# Reading a nanobody interface on a surface-adhesin E family protein

The starting design is a nanobody that grips its target, an Acidovorax surface-adhesin E family protein (possibly a single domain), mainly through CDR3, with support from CDR2. All structures and binding effects here are computed, and none is measured.

Target: MWLTITGDPQSATTDTVEVDATSAMAFESMRMVKLRVNRARPRTGFDGNPYQSYYSTAIVDCTEQKAWHRTLSLFEMPLWRGKMRIADSTEGEGREVSFAEMASNPRDRLIKAACAIALRGS

Starting nanobody: EVQLVESGGGLVQAGDSLRLSCTASGRTISDAVMAWFRQAPGKEREFVSVIFLSNGPTDYADSVRGRFSISADSAKNTVYLQMNSLKPEDTAVYYCAVDYRGSILDVDDRNGYDHWGQGTQVTVSS

Predicted starting complex, target first:
């Protein structure tokens, strides 16, 4: 189940960030969450190639209030459609979660949402 | 440890050209992602141009595409921004930035760059 942090997941032209809280894992001050992002327009990514939407498995550090992408599944089309390319960040911390040119502050809201997730059945 | 020093700014007239330089010290730029940002008075720092030094791709903000050109001289550990057909709206402090850690996702995300220069002022009079 996707929780909308900002935007509209049915709109190709709306910046949208959503978190899947039902798949979250928690360990001490850390959370591993799945998120998905749609961008209102195409972006130039870290590899010089375009993308407009992606899925991510992200690590959130609730003490430091930082988050980074461990894996990214990038799409050139909006709304998670079309061909996918995968970027793994298996070395170091990975790519920092930051939402350039998005209105409001979805980064802080994403971190707050992830850090509110409690362990189940420990 | 890593320092970036911009130079080449100044006062010019509309239509003029100017070349900015950014020299890095403490670490070679040969595998880095380097970018220029600018900040006009009362505005947030905005992306201008990027170069991927490991394999050479470049990109530009739409407002400067076709007028500005980014390049590098790895032997001098220096990145350049050639600015042609300058307009008064190009007036800003220009900052050089570098990502050595591979931590950016979007090239235009100012929050993803590790090190910044102090900036150089470009003023374009009409």
């Amino acid at each position: 189940m996707w929780l909308t942090i900002t935007g509209d997941p049915q709109s190709a032209t709306t910046d949208t960030v959503e978190v899947d809280a039902t798949s979250a894992m928690a360990f001490e001050s850390m959370r591993m969450v799945k998120l998905r992002v749609n961008r209102a327009r195409p972006r130039t990514g870290f590899d010089g190639n375009p993308y407009q939407s992606y899925y991510s498995t992200a690590i959130v550090d609730c003490t430091e209030q930082k988050a980074w992408h461990r894996t990214l599944s990038l799409f050139e089309m909006p709304l998670w459609r079309g061909k996918m390319r995968i970027a793994d960040s298996t070395e170091g911390e990975g790519r920092e979660v930051s939402f350039a040119e998005m209105a409001s502050n979805p980064r802080d809201r994403l971190i707050k949402a992830a850090c509110a997730i409690a362990l189940r059945g420990s | 440890e890593v320092q970036l020093v911009e130079s080449g700014g100044g006062l010019v007239q509309a239509g003029d050209s100017l070349r900015l330089s950014c020299t890095a010290s403490g670490r070679t730029i040969s595998d880095a992602v380097m970018a220029w940002f600018r900040q006009a008075p009362g505005k947030e720092r905005e992306f201008v141009s990027v170069i991927f030094l490991s394999n050479g791709p470049t990109d530009y903000a739409d407002s400067v595409r076709g007028r500005f050109s980014i390049s590098a001289d790895s032997a001098k550990n220096t990145v350049y921004l050639q600015m042609n057909s300058l307009k008064p709206e190009d007036t800003a402090v220009y900052y050089c930035a570098v990502d050595y850690r591979g931590s950016i996702l979007d090239v235009d995300d100012r929050n993803g760059y590790d090190h910044w220069g102090q900036g150089t002022q470009v003023t374009v009079s009409s």

Numbering is sequential along each chain. In CDR3, the backbones of Leu105 and Val107 pair with the target's Phe46 and Thr44, while Asp106 and Asp108 form salt bridges with its Arg39 and Arg43. In CDR2, Phe52 and Asp59 meet the target stretch from Thr44 to Gly48. Each mutant alters the nanobody and is compared with the current lead, initially this design.

## D109F

Problem: Asp109 hydrogen-bonds to the target's Ser98 and rests against Ala100. What does phenylalanine do here?

Solution: Predicted binding is weaker, and the mutant has no reliable pose. The ring cannot replace that hydrogen bond, which may explain the decline.

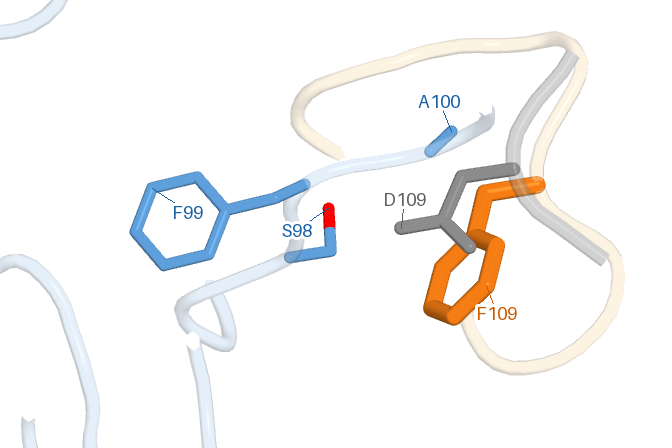
D109F near the target's Ser98 and Ala100, with the old side chain gray, the new one orange and target residues blue. Only one of the repeated predictions is pictured each time, with dashes for its possible hydrogen bonds; the description keeps to bonds found in a majority of the models.

## S103R

Problem: Ser103 pairs backbone to backbone with the target's Glu96. How does arginine compare?

Solution: It is predicted to strengthen binding, and the mutant becomes the current lead. Arg103 keeps the pairing, adding a salt bridge to the target's Glu93 and a hydrogen bond to its Gly94 backbone. Longer reach may help, though charge need not be the cause.

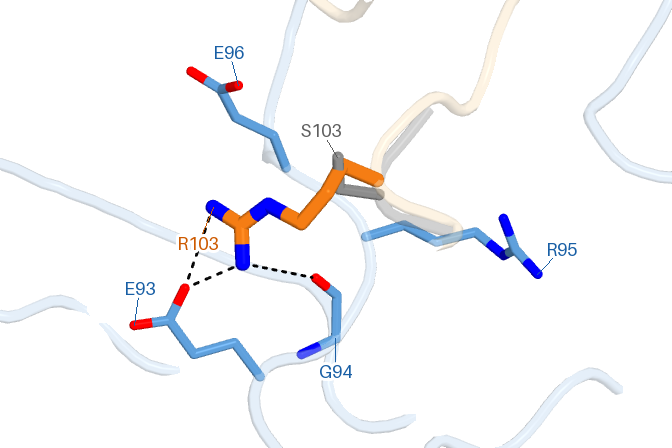
S103R with target residues Glu93 to Glu96.

## V107T

Problem: Val107 lies against the target's Thr44, and their backbones hydrogen-bond. What follows from substituting threonine?

Solution: The mutant ranks lower, and its placement is uncertain. Threonine has valine's shape but swaps a methyl for a hydroxyl, perhaps unwelcome in a close-packed spot.

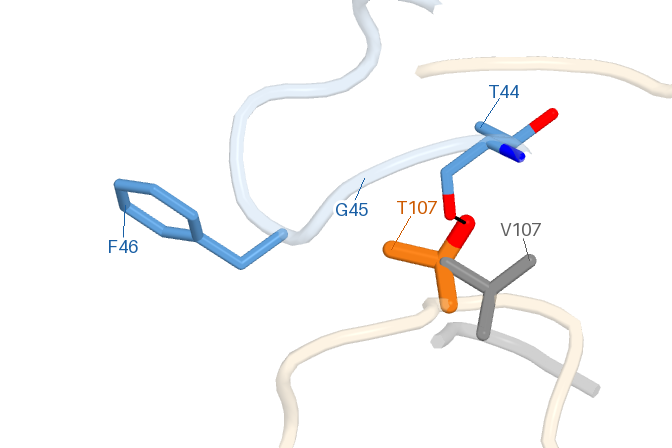
V107T beside the target's Thr44, Gly45 and Phe46.

## D106V

Problem: In the current lead, Asp106 forms salt bridges with the target's Arg39 and Arg43, and both touches and hydrogen-bonds to Tyr51. How does valine fare?

Solution: It is predicted to destabilize the complex greatly, and no dependable pose emerges. Valine offers neither charge nor a hydrogen-bonding side chain, probably leaving this polar cluster unsatisfied.

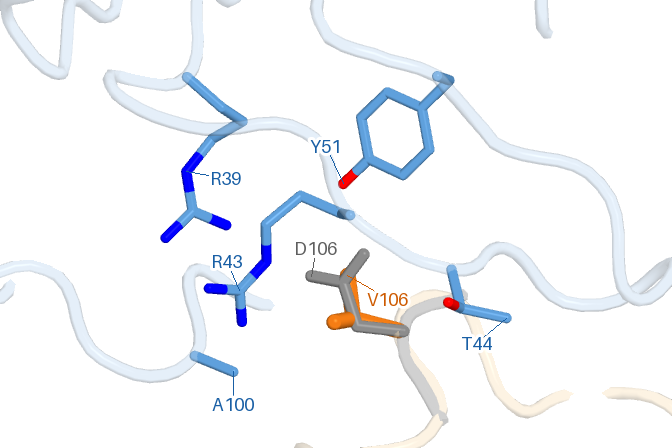
D106V, overlaid on the earlier design's pose, with the target's Arg39, Arg43 and Tyr51.

## V107A

Problem: Val107 meets the target's Thr44 through both packing and backbone pairing. What happens with alanine?

Solution: Predicted binding is much stronger, making this the current lead. Ala107 keeps both contacts. In CDR2, Phe52 now reaches the target's Thr44, Asn55 bonds to its Asp47 backbone and Pro57 meets Gly48, although the nanobody's Arg103 loses its salt bridge and backbone pairing. A smaller side chain probably lets CDR2 settle closer.

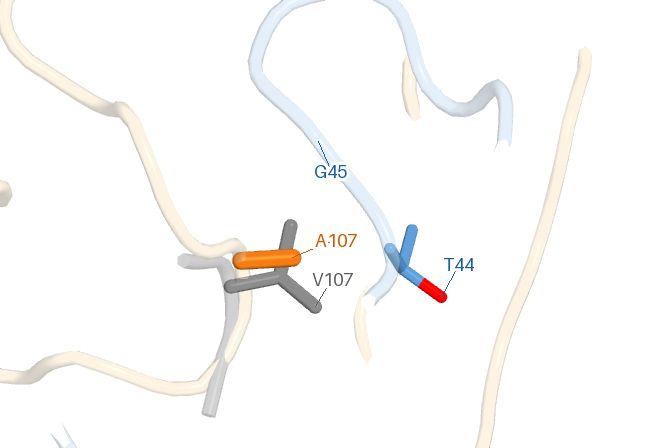
V107A next to the target's Thr44 and Gly45.

## I104A

Problem: Ile104 hydrogen-bonds through its backbone to the target's Arg95. What is the effect of alanine?

Solution: The mutation is predicted to impair binding. Ala104 only grazes the target's Phe46 and Arg95, and the nanobody's Gly102 also loses its bond to Arg95. A branched side chain may hold this stretch in shape.

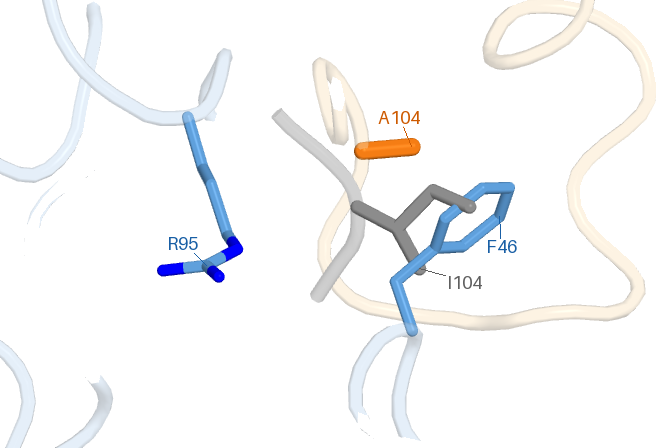
I104A with the target's Phe46 and Arg95.

## D59L

Problem: Asp59 touches the target's Thr44 and hydrogen-bonds to it. How does leucine compare?

Solution: The mutant ranks far lower. Leu59 still touches Thr44 but forms no hydrogen bond, suggesting that packing alone is insufficient here.

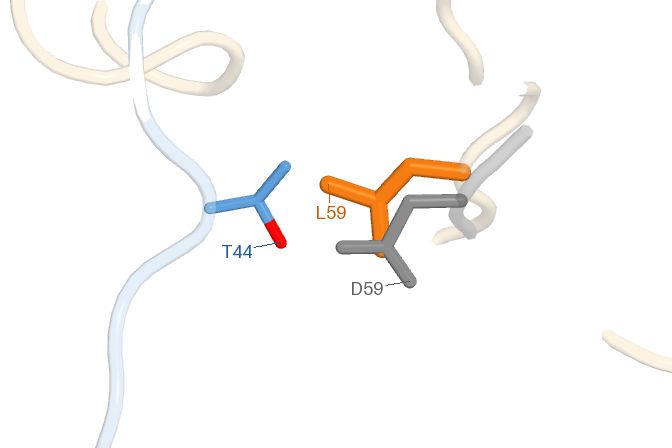
D59L beside the target's Thr44.

## F52G

Problem: Phe52 covers the target's Thr44, Phe46, Asp47 and Gly48. What does glycine do here?

Solution: It is predicted to weaken binding sharply. Gly52 makes no lasting contact, and the nanobody's Asn55 loses its bond to the target's Asp47. The ring probably anchors CDR2.

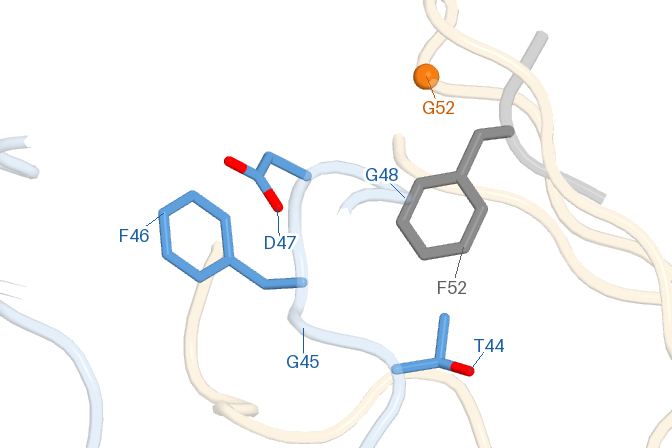
F52G with target residues Thr44 to Gly48.

## A107G

Problem: Ala107 sits against the target's Thr44 and pairs with its backbone. How does glycine fare?

Solution: Predicted binding is much weaker, with no trustworthy pose. Losing the methyl probably removes packing and loosens the backbone. Together, the mutants here suggest a small but nonpolar side chain fits best.

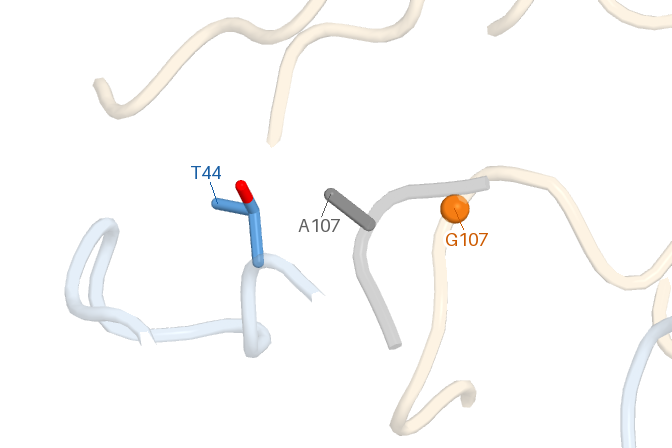
A107G next to the target's Thr44.

## D108R

Problem: Asp108 forms a salt bridge with the target's Arg43 and lies near its like-charged Glu101. What follows from reversing the charge?

Solution: The mutation is predicted to stabilize the complex and joins the current lead. Arg108 lies against Glu101 and forms a salt bridge with it, while now facing like charge at Arg43. The trade may pay because the nanobody's Asp106 already pairs with Arg43. Elsewhere, its Asp62 gains a salt bridge to the target's Arg41, and its Asn111 bonds to Ser98.

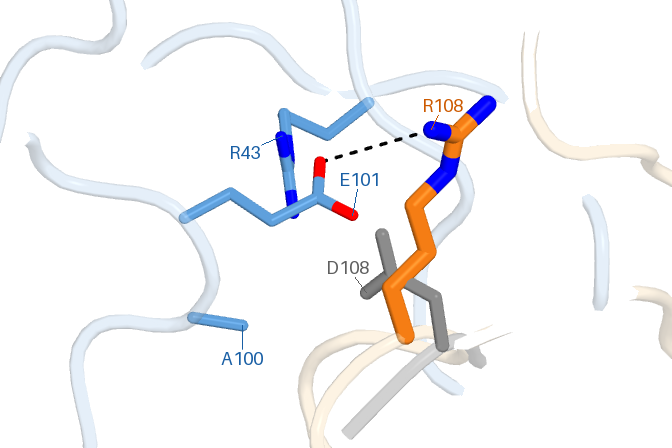
D108R with the target's Arg43, Ala100 and Glu101.

## F52Y

Problem: Phe52 spans the target's Thr44, Phe46, Asp47 and Gly48. What does tyrosine's added hydroxyl do?

Solution: The mutant ranks lower. Tyr52 bonds to the target's Gly45 backbone but loses Phe46, while the nanobody's Asp106 loses its salt bridge to Arg39. Accommodating the hydroxyl may shift the interface.

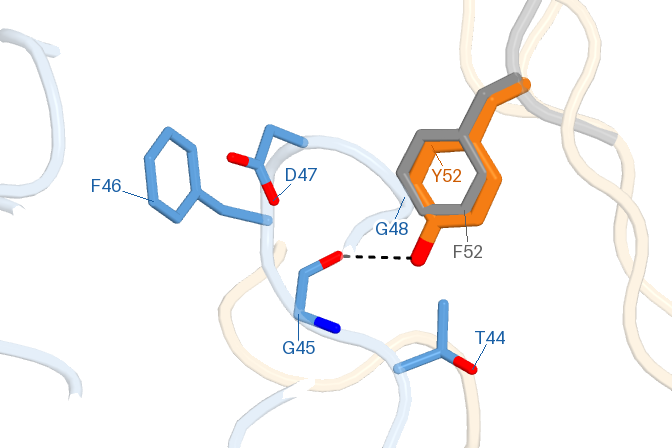
F52Y with target residues Thr44 to Gly48.

## F52L

Problem: Phe52 lays its ring across the target's Thr44 and Phe46 to Gly48. How does leucine compare?

Solution: It is predicted to impair binding severely. Of those partners, Leu52 keeps only Phe46. The position seems to need a broad, flat ring as well as hydrophobicity.

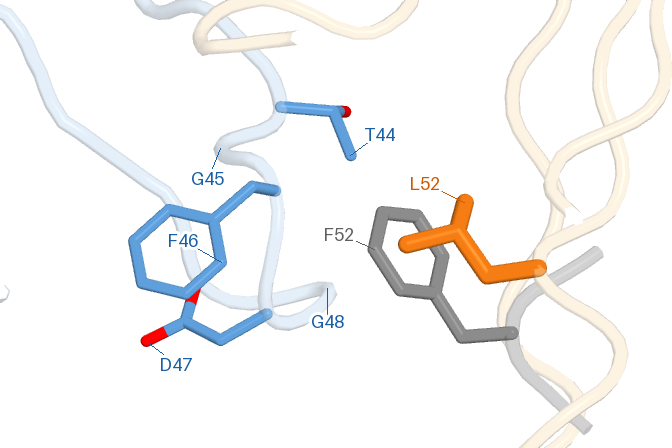
F52L with target residues Thr44 to Gly48.

## R103D

Problem: In the current lead, Arg103 again forms a salt bridge with the target's Glu93. What happens with aspartate?

Solution: Predicted binding is essentially unchanged, and Arg103 stays. Asp103 merely brushes the target loop, while the nanobody's Arg101 gains backbone pairing with the target's Glu91. The salt bridge appears dispensable, so the contacts do not fully explain arginine's earlier advantage.

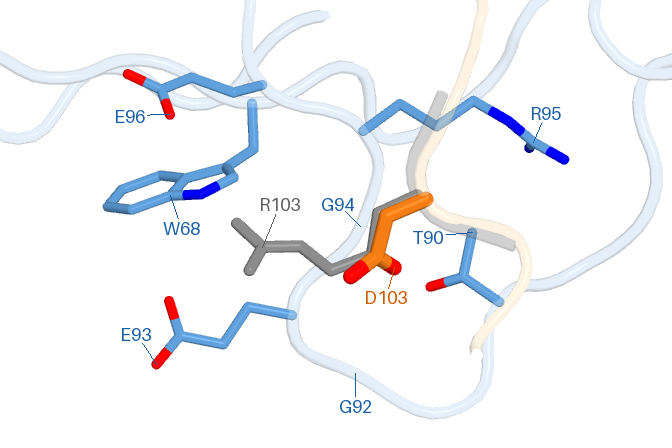
R103D near the target's Thr90 and Gly92 to Glu96.

## D59N

Problem: Asp59 packs and hydrogen-bonds against the target's Thr44. What is the effect of asparagine?

Solution: The mutation is predicted to weaken binding. Asn59 keeps the hydrogen bond but not the packing, and the nanobody's Asp62 loses its salt bridge to the target's Arg41. With the leucine result, this suggests that both hydrogen bonding and negative charge matter.

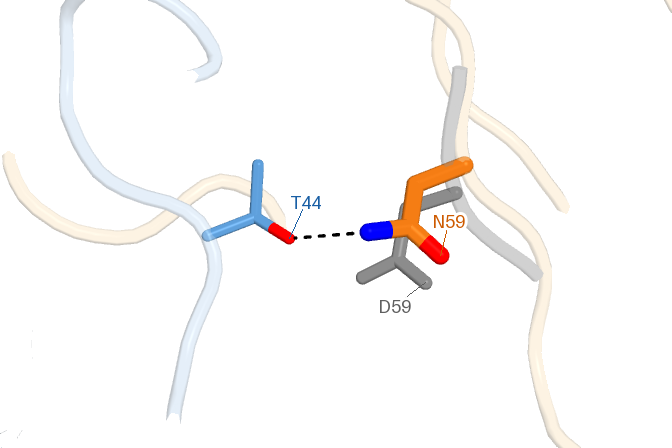
D59N beside the target's Thr44.

## G102K

Problem: Gly102 makes a backbone hydrogen bond to the target's Arg95. How does lysine fare?

Solution: The mutant ranks lower. Lys102 keeps that bond, so the contacts offer no explanation. The loop may need glycine's conformational freedom.

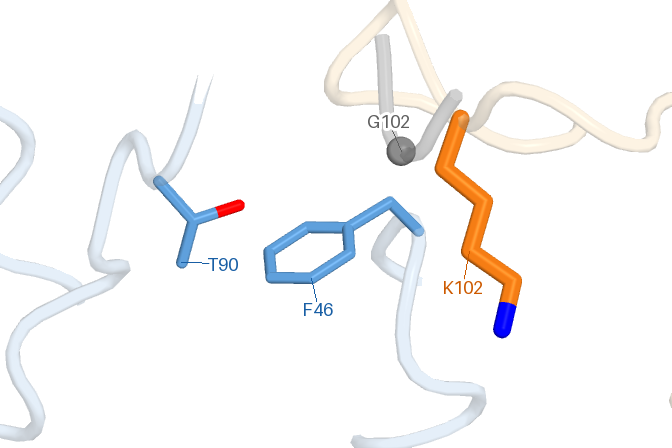
G102K near the target's Phe46 and Thr90.

## I104V

Problem: Ile104 uses its backbone to bond with the target's Arg95. What does valine do here?

Solution: The mutant ranks about the same, and Ile104 stays. Val104 preserves the bond. Unlike alanine, it is branched, which may be enough to support the loop.

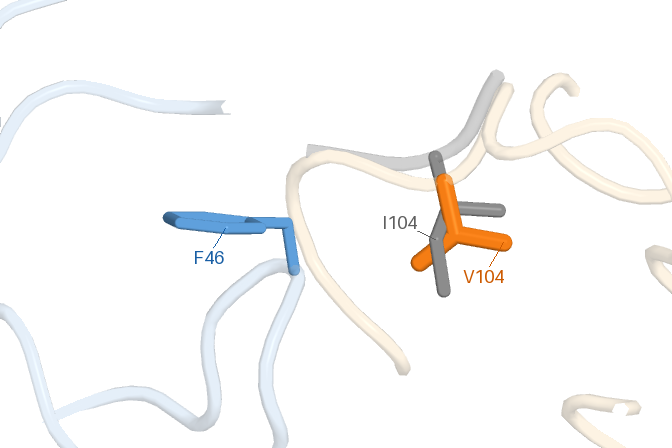
I104V beside the target's Phe46.

## What this target wants from a binder

The best design carries S103R, V107A and D108R. It ranks far higher than the start, with a confidently predicted interface.

Final nanobody: EVQLVESGGGLVQAGDSLRLSCTASGRTISDAVMAWFRQAPGKEREFVSVIFLSNGPTDYADSVRGRFSISADSAKNTVYLQMNSLKPEDTAVYYCAVDYRGRILDARDRNGYDHWGQGTQVTVSS

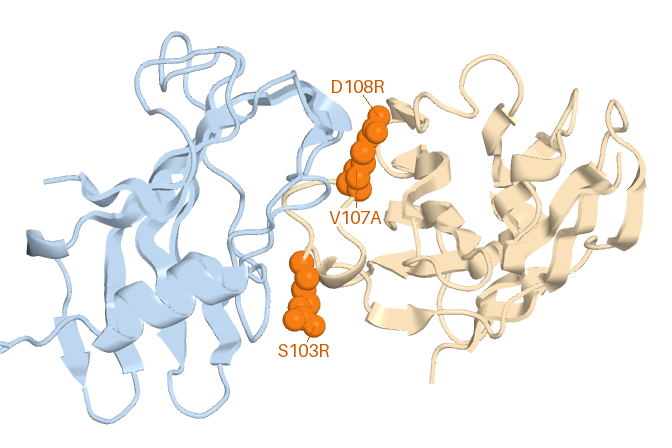
The whole final complex, with the target pale blue, the nanobody pale orange and side chains that differ from the start as orange spheres.

The predictions favor a CDR3 whose backbone pairs with the target's Thr44 and Phe46, using alanine at nanobody position 107 and Leu105, itself never mutated, against the target's Tyr51, Tyr54, His69 and Leu72. They favor Asp106 facing the target's Arg39, Arg43 and Tyr51, Arg108 facing its Glu101, and Asp109 bonding to its Ser98.

In CDR2, they favor Phe52 across the target's Thr44 to Gly48 stretch and Asp59 at its Thr44. Near the target's Arg95, the nanobody does best with glycine at 102 and isoleucine or valine at 104, while 103 accepts either charge.

The predictions argue against hydrophobic replacements for the nanobody's aspartates at 59, 106 and 109, against shrinking or hydroxylating Phe52, and against threonine or glycine at 107.